Antibody Fv designs against ribosomal protein bL21

The target was large ribosomal subunit protein bL21: MYAVFQSGGKQHRVAEGQTVRLEKIEVAPGESVEFGDILMVSNGEDVKIGTPFVSGGKVTAEVVTHGRGEKVKIVKFRRRKHSRTQMGHRQWFTEVKITGISA

The starting binder was an antibody Fv: VH: QVQLQQSGAELVRPGASVTLSCKASGYDFTKYYVHWVKQTPVHGLEWIGTISLKQGYRAYNQKFKGKAILTAGKSSSTAYMELRSLTSEDSAVYYCTGKQDDEEYWGQGTLVTVSA VL: DVVMTQTPLSLPVSLGDQASISCRSSQSFDESDGFSYLHWYLQKPGQSPNLLIYKVSNRASGVPDRFSGSGSGTDFTLKISRVEAEDLGVYFCSQNNKSPPTFGGGTKLEIK

Structure prediction before any mutation:
């Protein structure tokens, strides 16, 4: 059984027990969250497709942790080797563990 | 400037339900999310739950699961909280609050009084 | 739940005094993203709470620099270097590191 849900303009295909990285959400680790913007749910051969969202569709998850991804150096070039600015730039994420899928 | 405008005071009977609203204006709706907070003299401030319009999630304090139901109207930029099966324990001031760009905004509060 | 214990419960002061409010958590915070989500609020009479300090030590926009926050682990402090009349009200700490988010019981700052 799997579902595709939409969060933060990105689609996530998930199954129960899976850990997924999402754009940071404002929920503390250990809290259960419910995603209601479900694009599809597949249970074997029984497939429900949303228009755009599956009515009554829900994905539940537990927030595991928040963190930052790998640093991305941002270098500003004005001219070759005359001016350079380097900044550490990391994206915030939230890891969640999928605890349930229903429709 | 960002504003959270809450619905007016409610006087309700035990066993009824009530729906409170929190309308947002003056901010980037793509960053909109709302926390709901209960305030009583006895228990102080308690987080009820959170709803995100952008990210499509809801989270509830376990204490309030089944008591509170969070929904939102995306086109109206309004968050809603339904309180079910009211008792005198539900008499409180209820706030909505949210954050944008390291700024935190609070609604003015809605007084709910549950009385026979 | 993480219990946030504030002391003192009431803090009578004279205008111009230094004030110090303590907030102790029942658990240390695991800082998965490197931050303690420990915040301070002021609620003036008849008003909603207003954010003063976020993430231990960062002043919110428009908050005077006489307010400072510090701490780590389980022990956090809000200091006011010179109390003014506009600072009177109830101060709350809160944590958002562990579910559910919780608040301290409040400290009433009042005139002697």
């Amino acid at each position: 059984m799997y579902a595709v849900f939409q969060s933060g303009g990105k689609q996530h295909r998930v199954a129960e027990g899976q850990t997924v990285r999402l754009e940071k959400i404002e929920v503390a680790p250990g809290e259960s969250v419910e995603f209601g913007d479900i694009l599809m749910v597949s249970n074997g051969e029984d497939v429900k497709i949303g228009t755009p969202f599956v009515s009554g569709g829900k994905v539940t998850a537990e927030v595991v942790t928040h963190g930052r991804g790998e640093k991305v150096k941002i270098v500003k070039f004005r001219r070759r080797k005359h001016s350079r600015t380097q900044m550490g730039h990391r994206q915030w994420f939230t890891e969640v563990k999928i605890t349930g899928i229903s429709a | 400037q960002v504003q959270l405008q809450q619905s007016g005071a409610e006087l309700v009977r035990p066993g009824a339900s009530v729906t409170l609203s929190c309308k947002a204006s003056g901010y980037d709706f793509t960053k909109y999310y709302v926390h709901w907070v209960k305030q009583t003299p006895v228990h102080g401030l308690e987080w009820i739950g959170t709803i995100s319009l952008k990210q499509g999630y809801r989270a509830y304090n376990q204490k309030f699961k089944g008591k509170a139901i969070l929904t939102a109207g995306k086109s109206s930029s309004t968050a809603y909280m339904e309180l079910r099966s009211l008792t005198s324990e539900d008499s409180a001031v209820y706030y909505c609050t949210g954050k944008q760009d390291d700024e935190e905004y609070w609604g003015q509060g809605t007084l709910v009084t549950v009385s026979a | 739940d993480v219990v946030m214990t504030q002391t003192p419960l009431s803090l009578p002061v004279s205008l111009g005094d230094q004030a110090s409010i303590s907030c102790r958590s029942s658990q240390s915070f695991d800082e998965s993203d490197g931050f303690s989500y420990l915040h301070w609020y002021l609620q003036k009479p008849g008003q909603s709470p207003n954010l003063l300090i976020y993430k231990v030590s960062n002043r919110a926009s428009g908050v005077p620099d006489r307010f400072s926050g510090s701490g780590s682990g389980t022990d956090f402090t809000l200091k006011i270097s010179r109390v003014e009349a506009e600072d009177l009200g109830v101060y709350f700490c809160s944590q958002n590191n562990k579910s559910p988010p919780t608040f301290g019981g409040g400290t009433k700052l009042e005139i002697k």

The site on the target comprised strand residues, including Ser7, Glu23, Gly30 to Phe35, Thr65 to Gly67 and Trp92, and loop residues Gly8, Lys24 to Pro29, Gly36 and Asp37. Binder residues are labeled heavy or light and numbered sequentially along each chain. All structures and outcomes were computed rather than measured.

1. With heavy Q55Y, the predicted hold on the target tightened, and this design became the current lead. In CDR-H2, heavy Gln55 had hydrogen-bonded to the backbone of target Glu23 and Lys24. Tyrosine kept the main-chain bond to target Ser7, packed against Gly8, Glu23 and Ile25, and hydrogen-bonded to Glu23. The ring's broader contact probably outweighed the losses, which included the heavy Lys54 salt bridge to target Glu23.

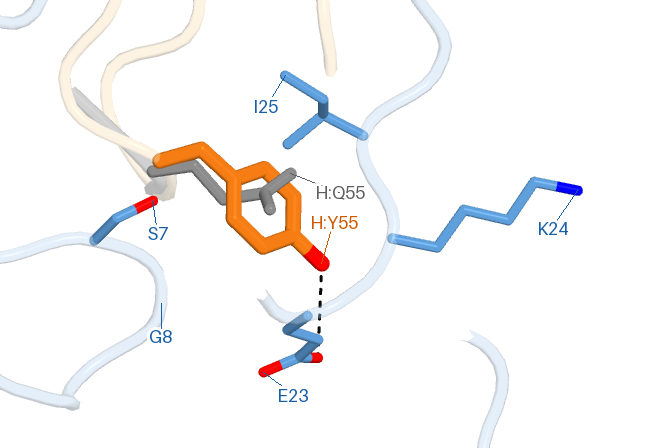
Heavy Q55Y beside target Ser7, Gly8, Glu23 and Ile25, with the old side chain gray, the new one orange and target residues blue. Here and below, any dashes link polar atoms that lie close in one sampled model; a bond that most other predictions lack is treated as absent in the text.

2. The effect of heavy G56L on predicted binding was strongly detrimental. Heavy Gly56 had formed a backbone hydrogen bond with target Gly36, whereas the leucine variant could not be placed reliably on the target. A branched side chain may not have fitted so close to the target's main chain.

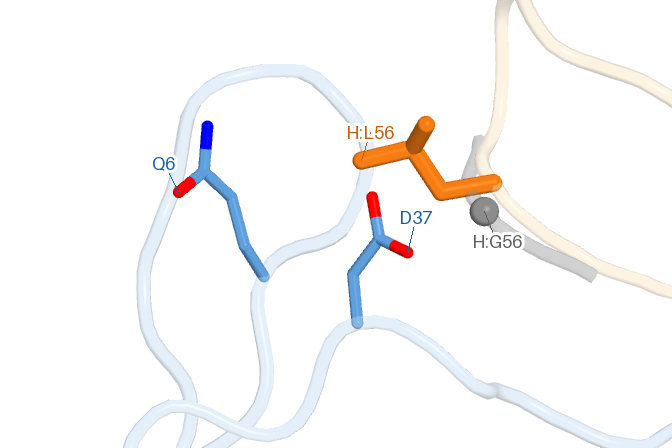
Heavy G56L near target Gln6 and Asp37.

3. Introduced into the current lead, heavy Y55N/light F35H produced a large predicted loss in binding. Asparagine still reached target Ser7 and Ile25 but not Gly8 or Glu23. In CDR-L1, histidine gave up the phenylalanine's packing against target Trp92, and light Asp33 and Tyr37 both released target Lys24. Either replacement could have been responsible.

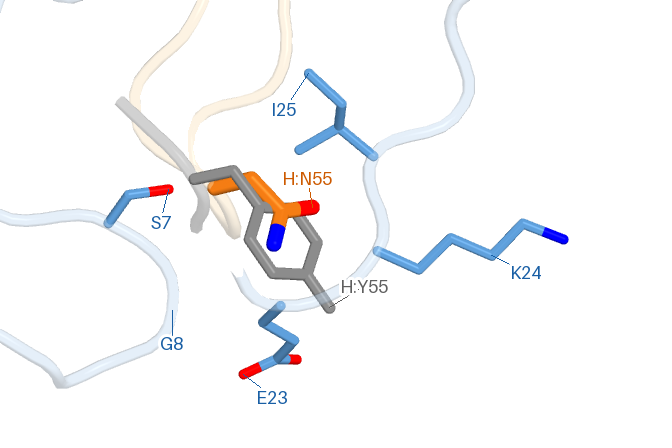
Heavy Y55N beside target Ser7, Gly8, Glu23 and Ile25.

4. With heavy G56A, the modelled hold was essentially unchanged, and the current lead was kept. Alanine preserved the backbone bond to target Gly36 and added contact with Asp37. There appeared to be room for a methyl group, but no benefit from it.

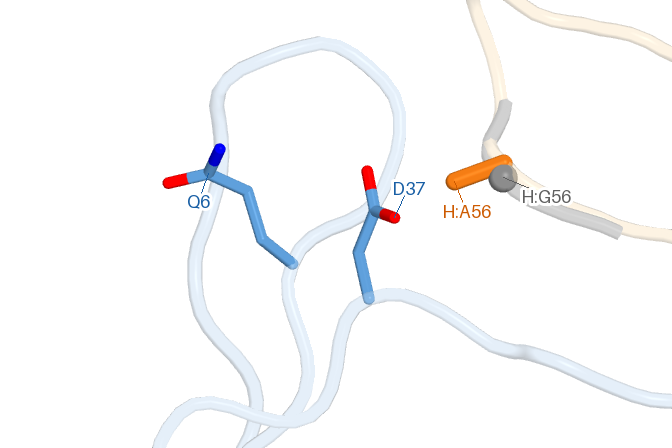
Heavy G56A near target Gln6 and Asp37.

5. The effect of heavy Y57L/R58I on computed binding was strongly favorable, and both replacements passed into the current lead. Heavy Tyr57 had lain against target Ile25, Val27, Val33 and Phe35, of which leucine retained Ile25 and Phe35. Isoleucine kept the arginine's backbone bond to target Glu34, which gained a salt bridge from framework heavy Lys65. Leucine may have fitted the hydrophobic patch better, or removing arginine may have admitted the lysine, but neither replacement was tested alone.

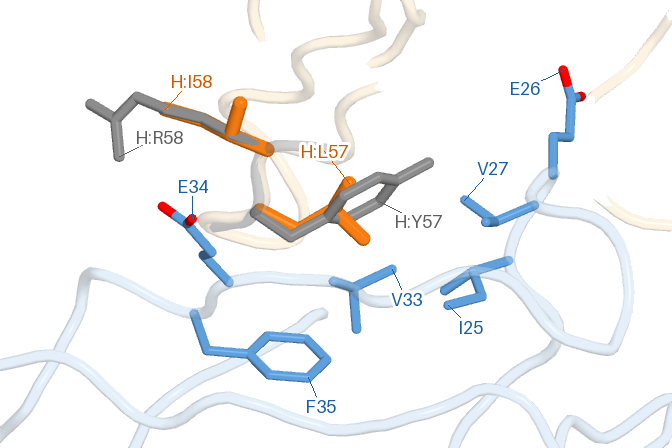
Heavy Y57L/R58I against target Ile25, Val27, Val33, Glu34 and Phe35.

6. Introduced into the current lead, heavy Y33G caused a large loss in predicted binding. This CDR-H1 tyrosine had packed against target Ile25 and Glu26 and hydrogen-bonded to the Glu26 backbone. Glycine made no lasting contact, and heavy Tyr55 lost its packing on target Glu23. The ring therefore seemed to support the surrounding interface as well.

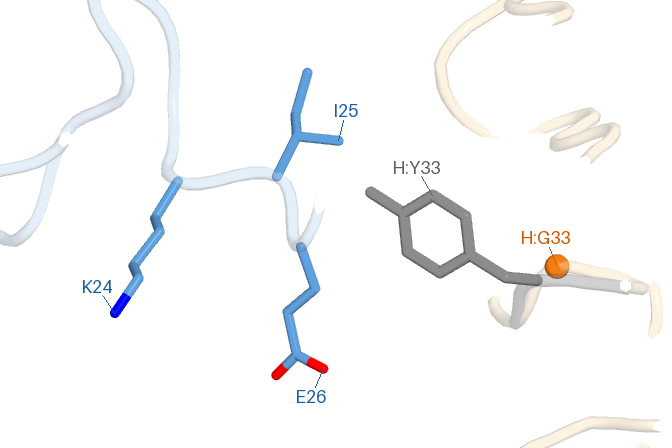
Heavy Y33G beside target Lys24, Ile25 and Glu26.

7. With light N96A, the expected hold stayed about the same, and the replacement was not retained. Both side chains only grazed target Ala28, suggesting that this CDR-L3 position contributed little.

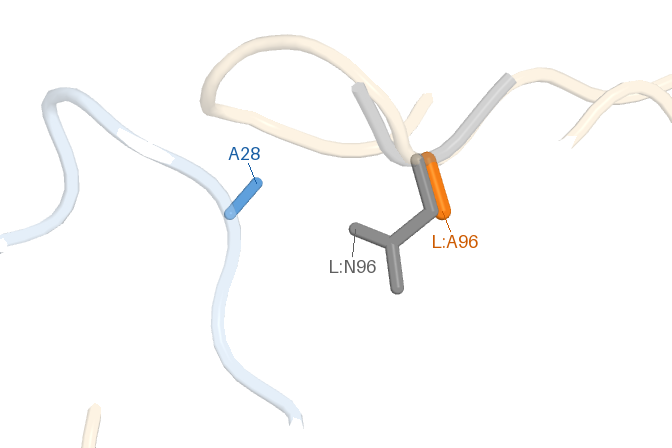
Light N96A near target Ala28.

8. The effect of heavy K54Q/G56L on modelled binding was severely detrimental. In the current lead, heavy Lys54 again formed a salt bridge with target Glu23, along with a backbone bond to Gly8. The variant had no dependable bound structure. Because leucine alone had done the same in design 2, the cost of losing the charge could not be judged.

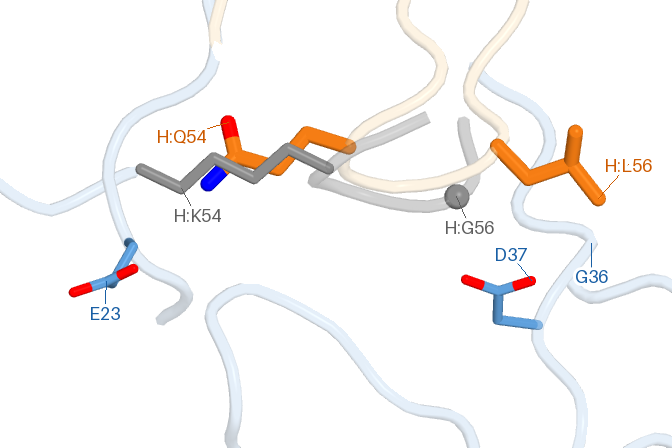
Heavy K54Q/G56L near target Glu23, Gly36 and Asp37.

9. Introduced into the current lead, heavy Y33R/Y55F produced a large computed loss in binding. Arginine kept the hydrogen bond to the target Glu26 backbone and added a salt bridge to that residue, but no longer packed against Ile25. Phenylalanine kept the tyrosine's packing but, lacking a hydroxyl, lost the hydrogen bond to target Glu23. The new ion pair apparently did not compensate for these losses.

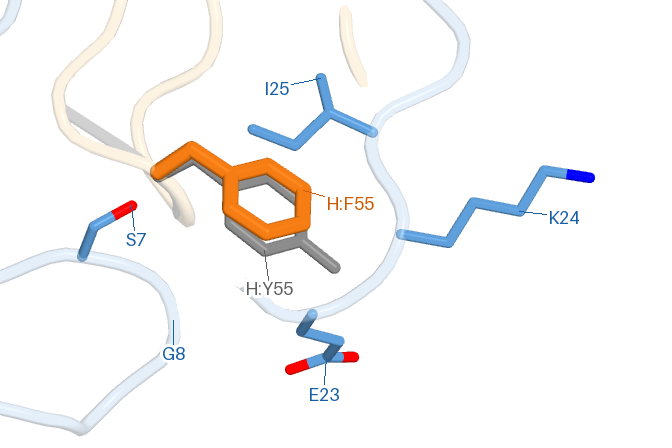
Heavy Y55F beside target Ser7, Gly8, Glu23 and Ile25.

10. With heavy Y55N/L57H, the predicted hold loosened greatly. Both original side chains had rested on target Ile25, and the leucine also on Phe35. No reliable complex emerged, so it could only be inferred that more polar residues suited this hydrophobic surface poorly.

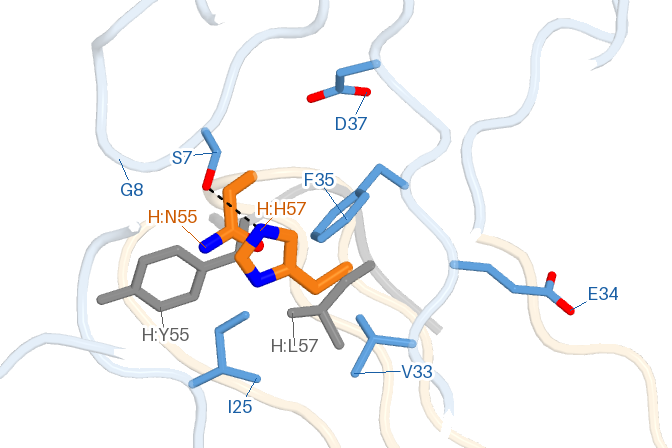
Heavy Y55N/L57H near target Ser7, Ile25, Val33 and Phe35.

11. The effect of heavy G56P/light P101T on predicted binding was strongly unfavorable. Proline, which has no amide hydrogen, touched target Asp37 but lost the backbone bond to Gly36. Heavy Lys54 and Tyr55 also lost their backbone bonds to target Gly8 and Ser7. Light position 101 made no persistent contact before or after, so distortion of CDR-H2 was the likelier cause.

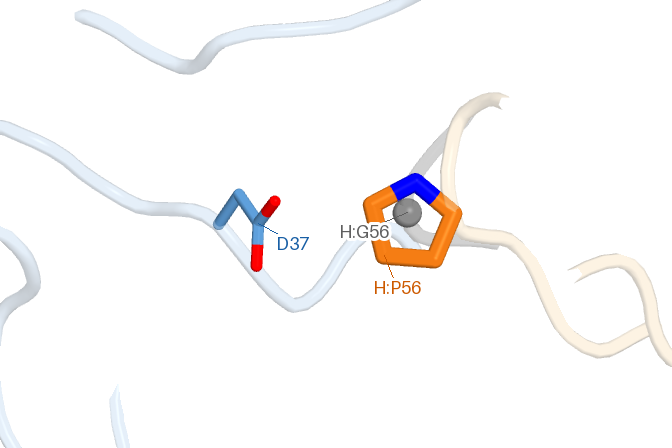
Heavy G56P beside target Asp37.

12. Introduced into the current lead, heavy Y55H/light N96S produced a loss in modelled binding. Histidine added a hydrogen bond to target Ser7 and stayed against Ile25, but gave up Gly8 and Glu23. Serine, like asparagine, merely brushed target Ala28. Since alanine there had been neutral, the smaller ring at heavy position 55 was probably responsible.

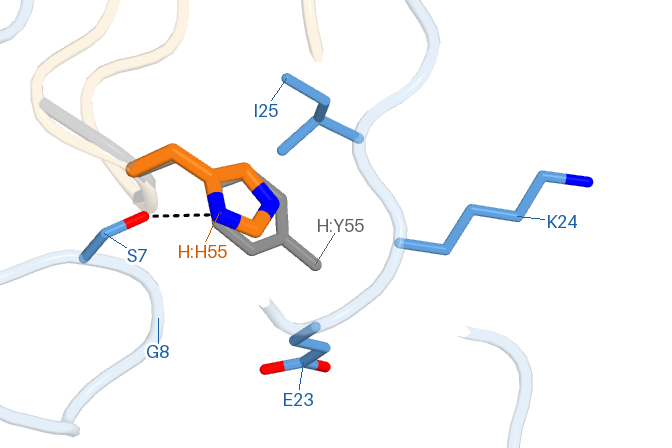
Heavy Y55H beside target Ser7, Gly8, Glu23 and Ile25.

13. With heavy G56D/I58V, the computed hold loosened sharply. Valine preserved the backbone bond to target Glu34. Aspartate lost the bond to target Gly36 and lay against the like-charged Asp37, making repulsion and crowding plausible causes, although the replacements were not separated.

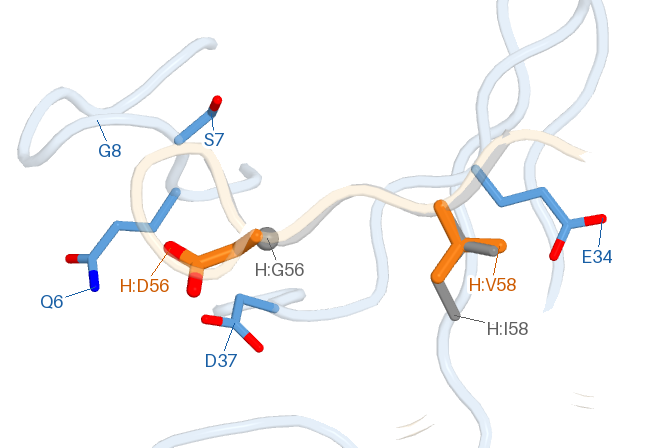
Heavy G56D/I58V near target Gln6, Glu34 and Asp37.

14. The effect of heavy G56W/light D33E on expected binding was severely detrimental. Light Asp33 had formed a salt bridge with target Lys24 and packed against His66 and Trp92. The variant yielded no trustworthy arrangement on the target. Tryptophan probably overfilled the space beside target Gly36, obscuring any effect of the longer acidic side chain.

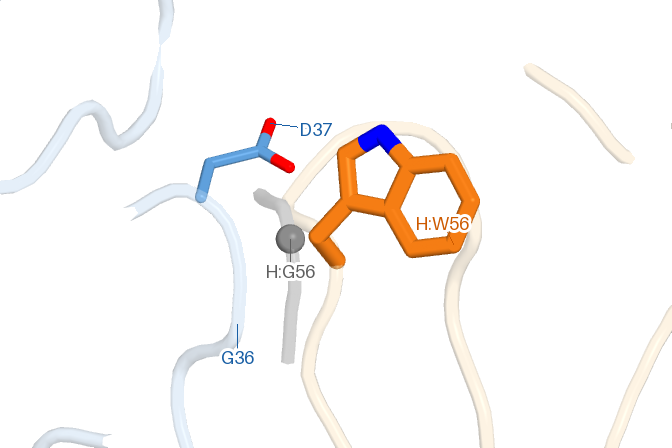
Heavy G56W near target Gly36 and Asp37.

15. Introduced into the current lead, heavy G56L/light D33S produced a large predicted loss in binding. Serine removed the charge that had paired with target Lys24, and the binding geometry became uncertain. The leucine, disruptive by itself in design 2, was probably sufficient to explain this.

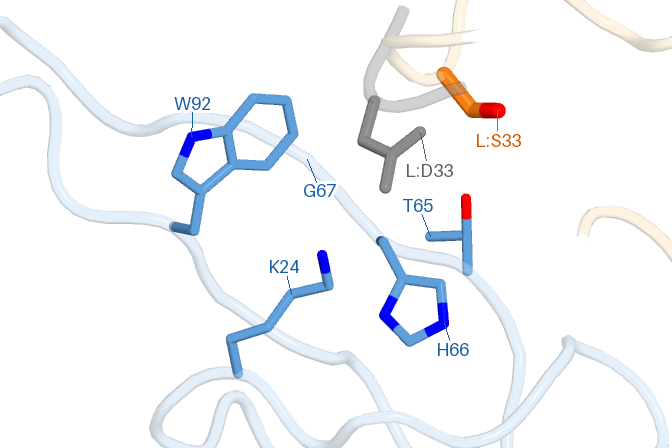
Light D33S near target Lys24, His66 and Trp92.

16. With heavy Y55I/light S32A, the modelled hold loosened greatly. Isoleucine kept the backbone bond to target Ser7 and the packing on Ile25, but lost Gly8 and Glu23. Light Ser32 had hydrogen-bonded to target Thr65 and the His66 backbone, which alanine only skimmed. Each replacement removed a hydroxyl, and both may have contributed.

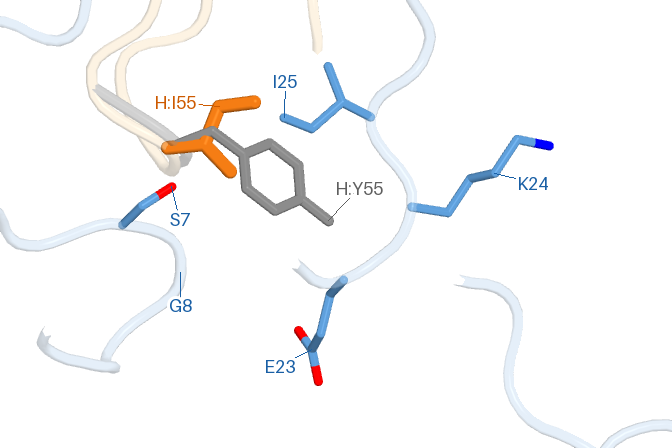
Heavy Y55I beside target Ser7, Gly8, Glu23 and Ile25.

17. The effect of heavy D101G/light S99A on predicted binding was favorable, and the pair entered the current lead. Heavy position 101, in CDR-H3, had no stable target contact either way. Light Ala99 kept the serine's backbone bond to target Pro29 and its packing against Gly30 and Glu31, but lost the hydrogen bond to Glu31. The contacts did not explain the gain, though removing a negative charge may have helped against this acidic site.

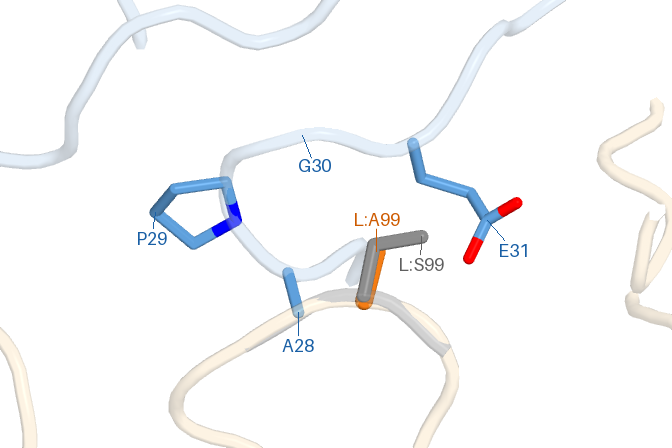
Light S99A beside target Pro29, Gly30 and Glu31.

18. Introduced into the current lead, heavy Q100K produced no net change in computed binding and was not retained. Neither residue engaged the target consistently, so the added charge presumably found no partner.

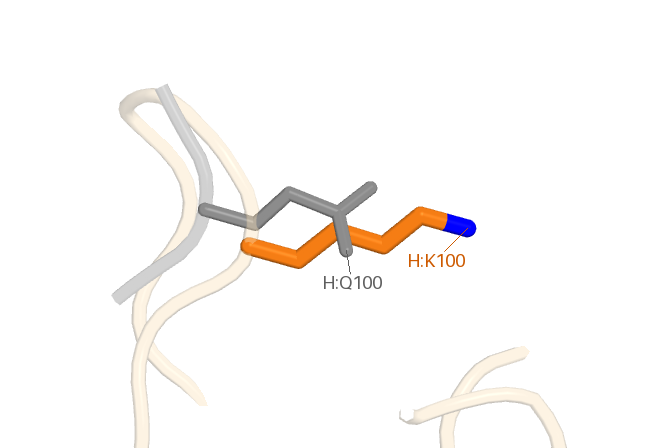
Heavy Q100K, with no target residue close enough to be drawn.

The best design overall was design 17, which carried heavy Q55Y/Y57L/R58I/D101G and light S99A. Its interface was modelled with confidence, and it was predicted to bind far better than the starting Fv.

Its sequence was: VH: QVQLQQSGAELVRPGASVTLSCKASGYDFTKYYVHWVKQTPVHGLEWIGTISLKYGLIAYNQKFKGKAILTAGKSSSTAYMELRSLTSEDSAVYYCTGKQGDEEYWGQGTLVTVSA VL: DVVMTQTPLSLPVSLGDQASISCRSSQSFDESDGFSYLHWYLQKPGQSPNLLIYKVSNRASGVPDRFSGSGSGTDFTLKISRVEAEDLGVYFCSQNNKAPPTFGGGTKLEIK

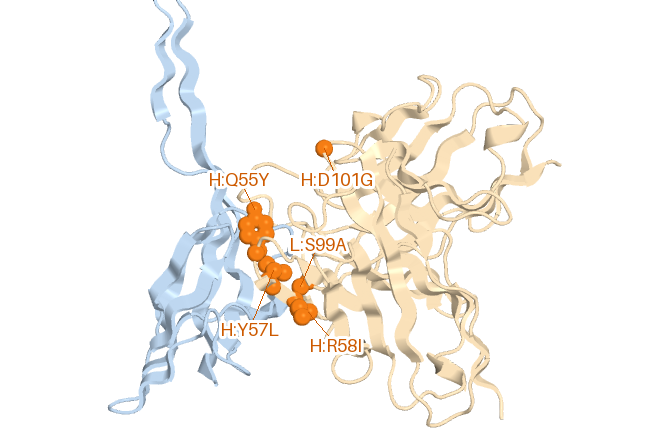
The final complex, with the target pale blue, the binder pale orange and side chains that differ from the start shown as orange spheres.

Against this target, the predictions favored a CDR-H2 held close by backbone hydrogen bonds to target Ser7, Gly8, Glu34 and Gly36. Heavy position 56 suited glycine or alanine, and every design with a larger residue or proline there fared much worse. Tyrosine was preferred at heavy positions 33 and 55, where it combined packing on target Ile25 with hydrogen bonding to Glu26 and Glu23, respectively. Heavy Leu57 and Ile58 were favored as a pair, the leucine covering target Ile25 and Phe35, while heavy Lys54 and Lys65 complemented target Glu23 and Glu34.

On the light chain, the favored design kept a hydroxyl at Ser32 for target Thr65, an acid at Asp33 and a hydrogen-bonding Tyr37 for target Lys24, and an aromatic Phe35 for target Trp92, although none was tested in isolation. Light Ala99 against target Gly30 and Glu31 was favored together with heavy Gly101. The predictions argued against bulk beside target Gly36, negative charge beside target Asp37, and removal of the tyrosines around target Ile25.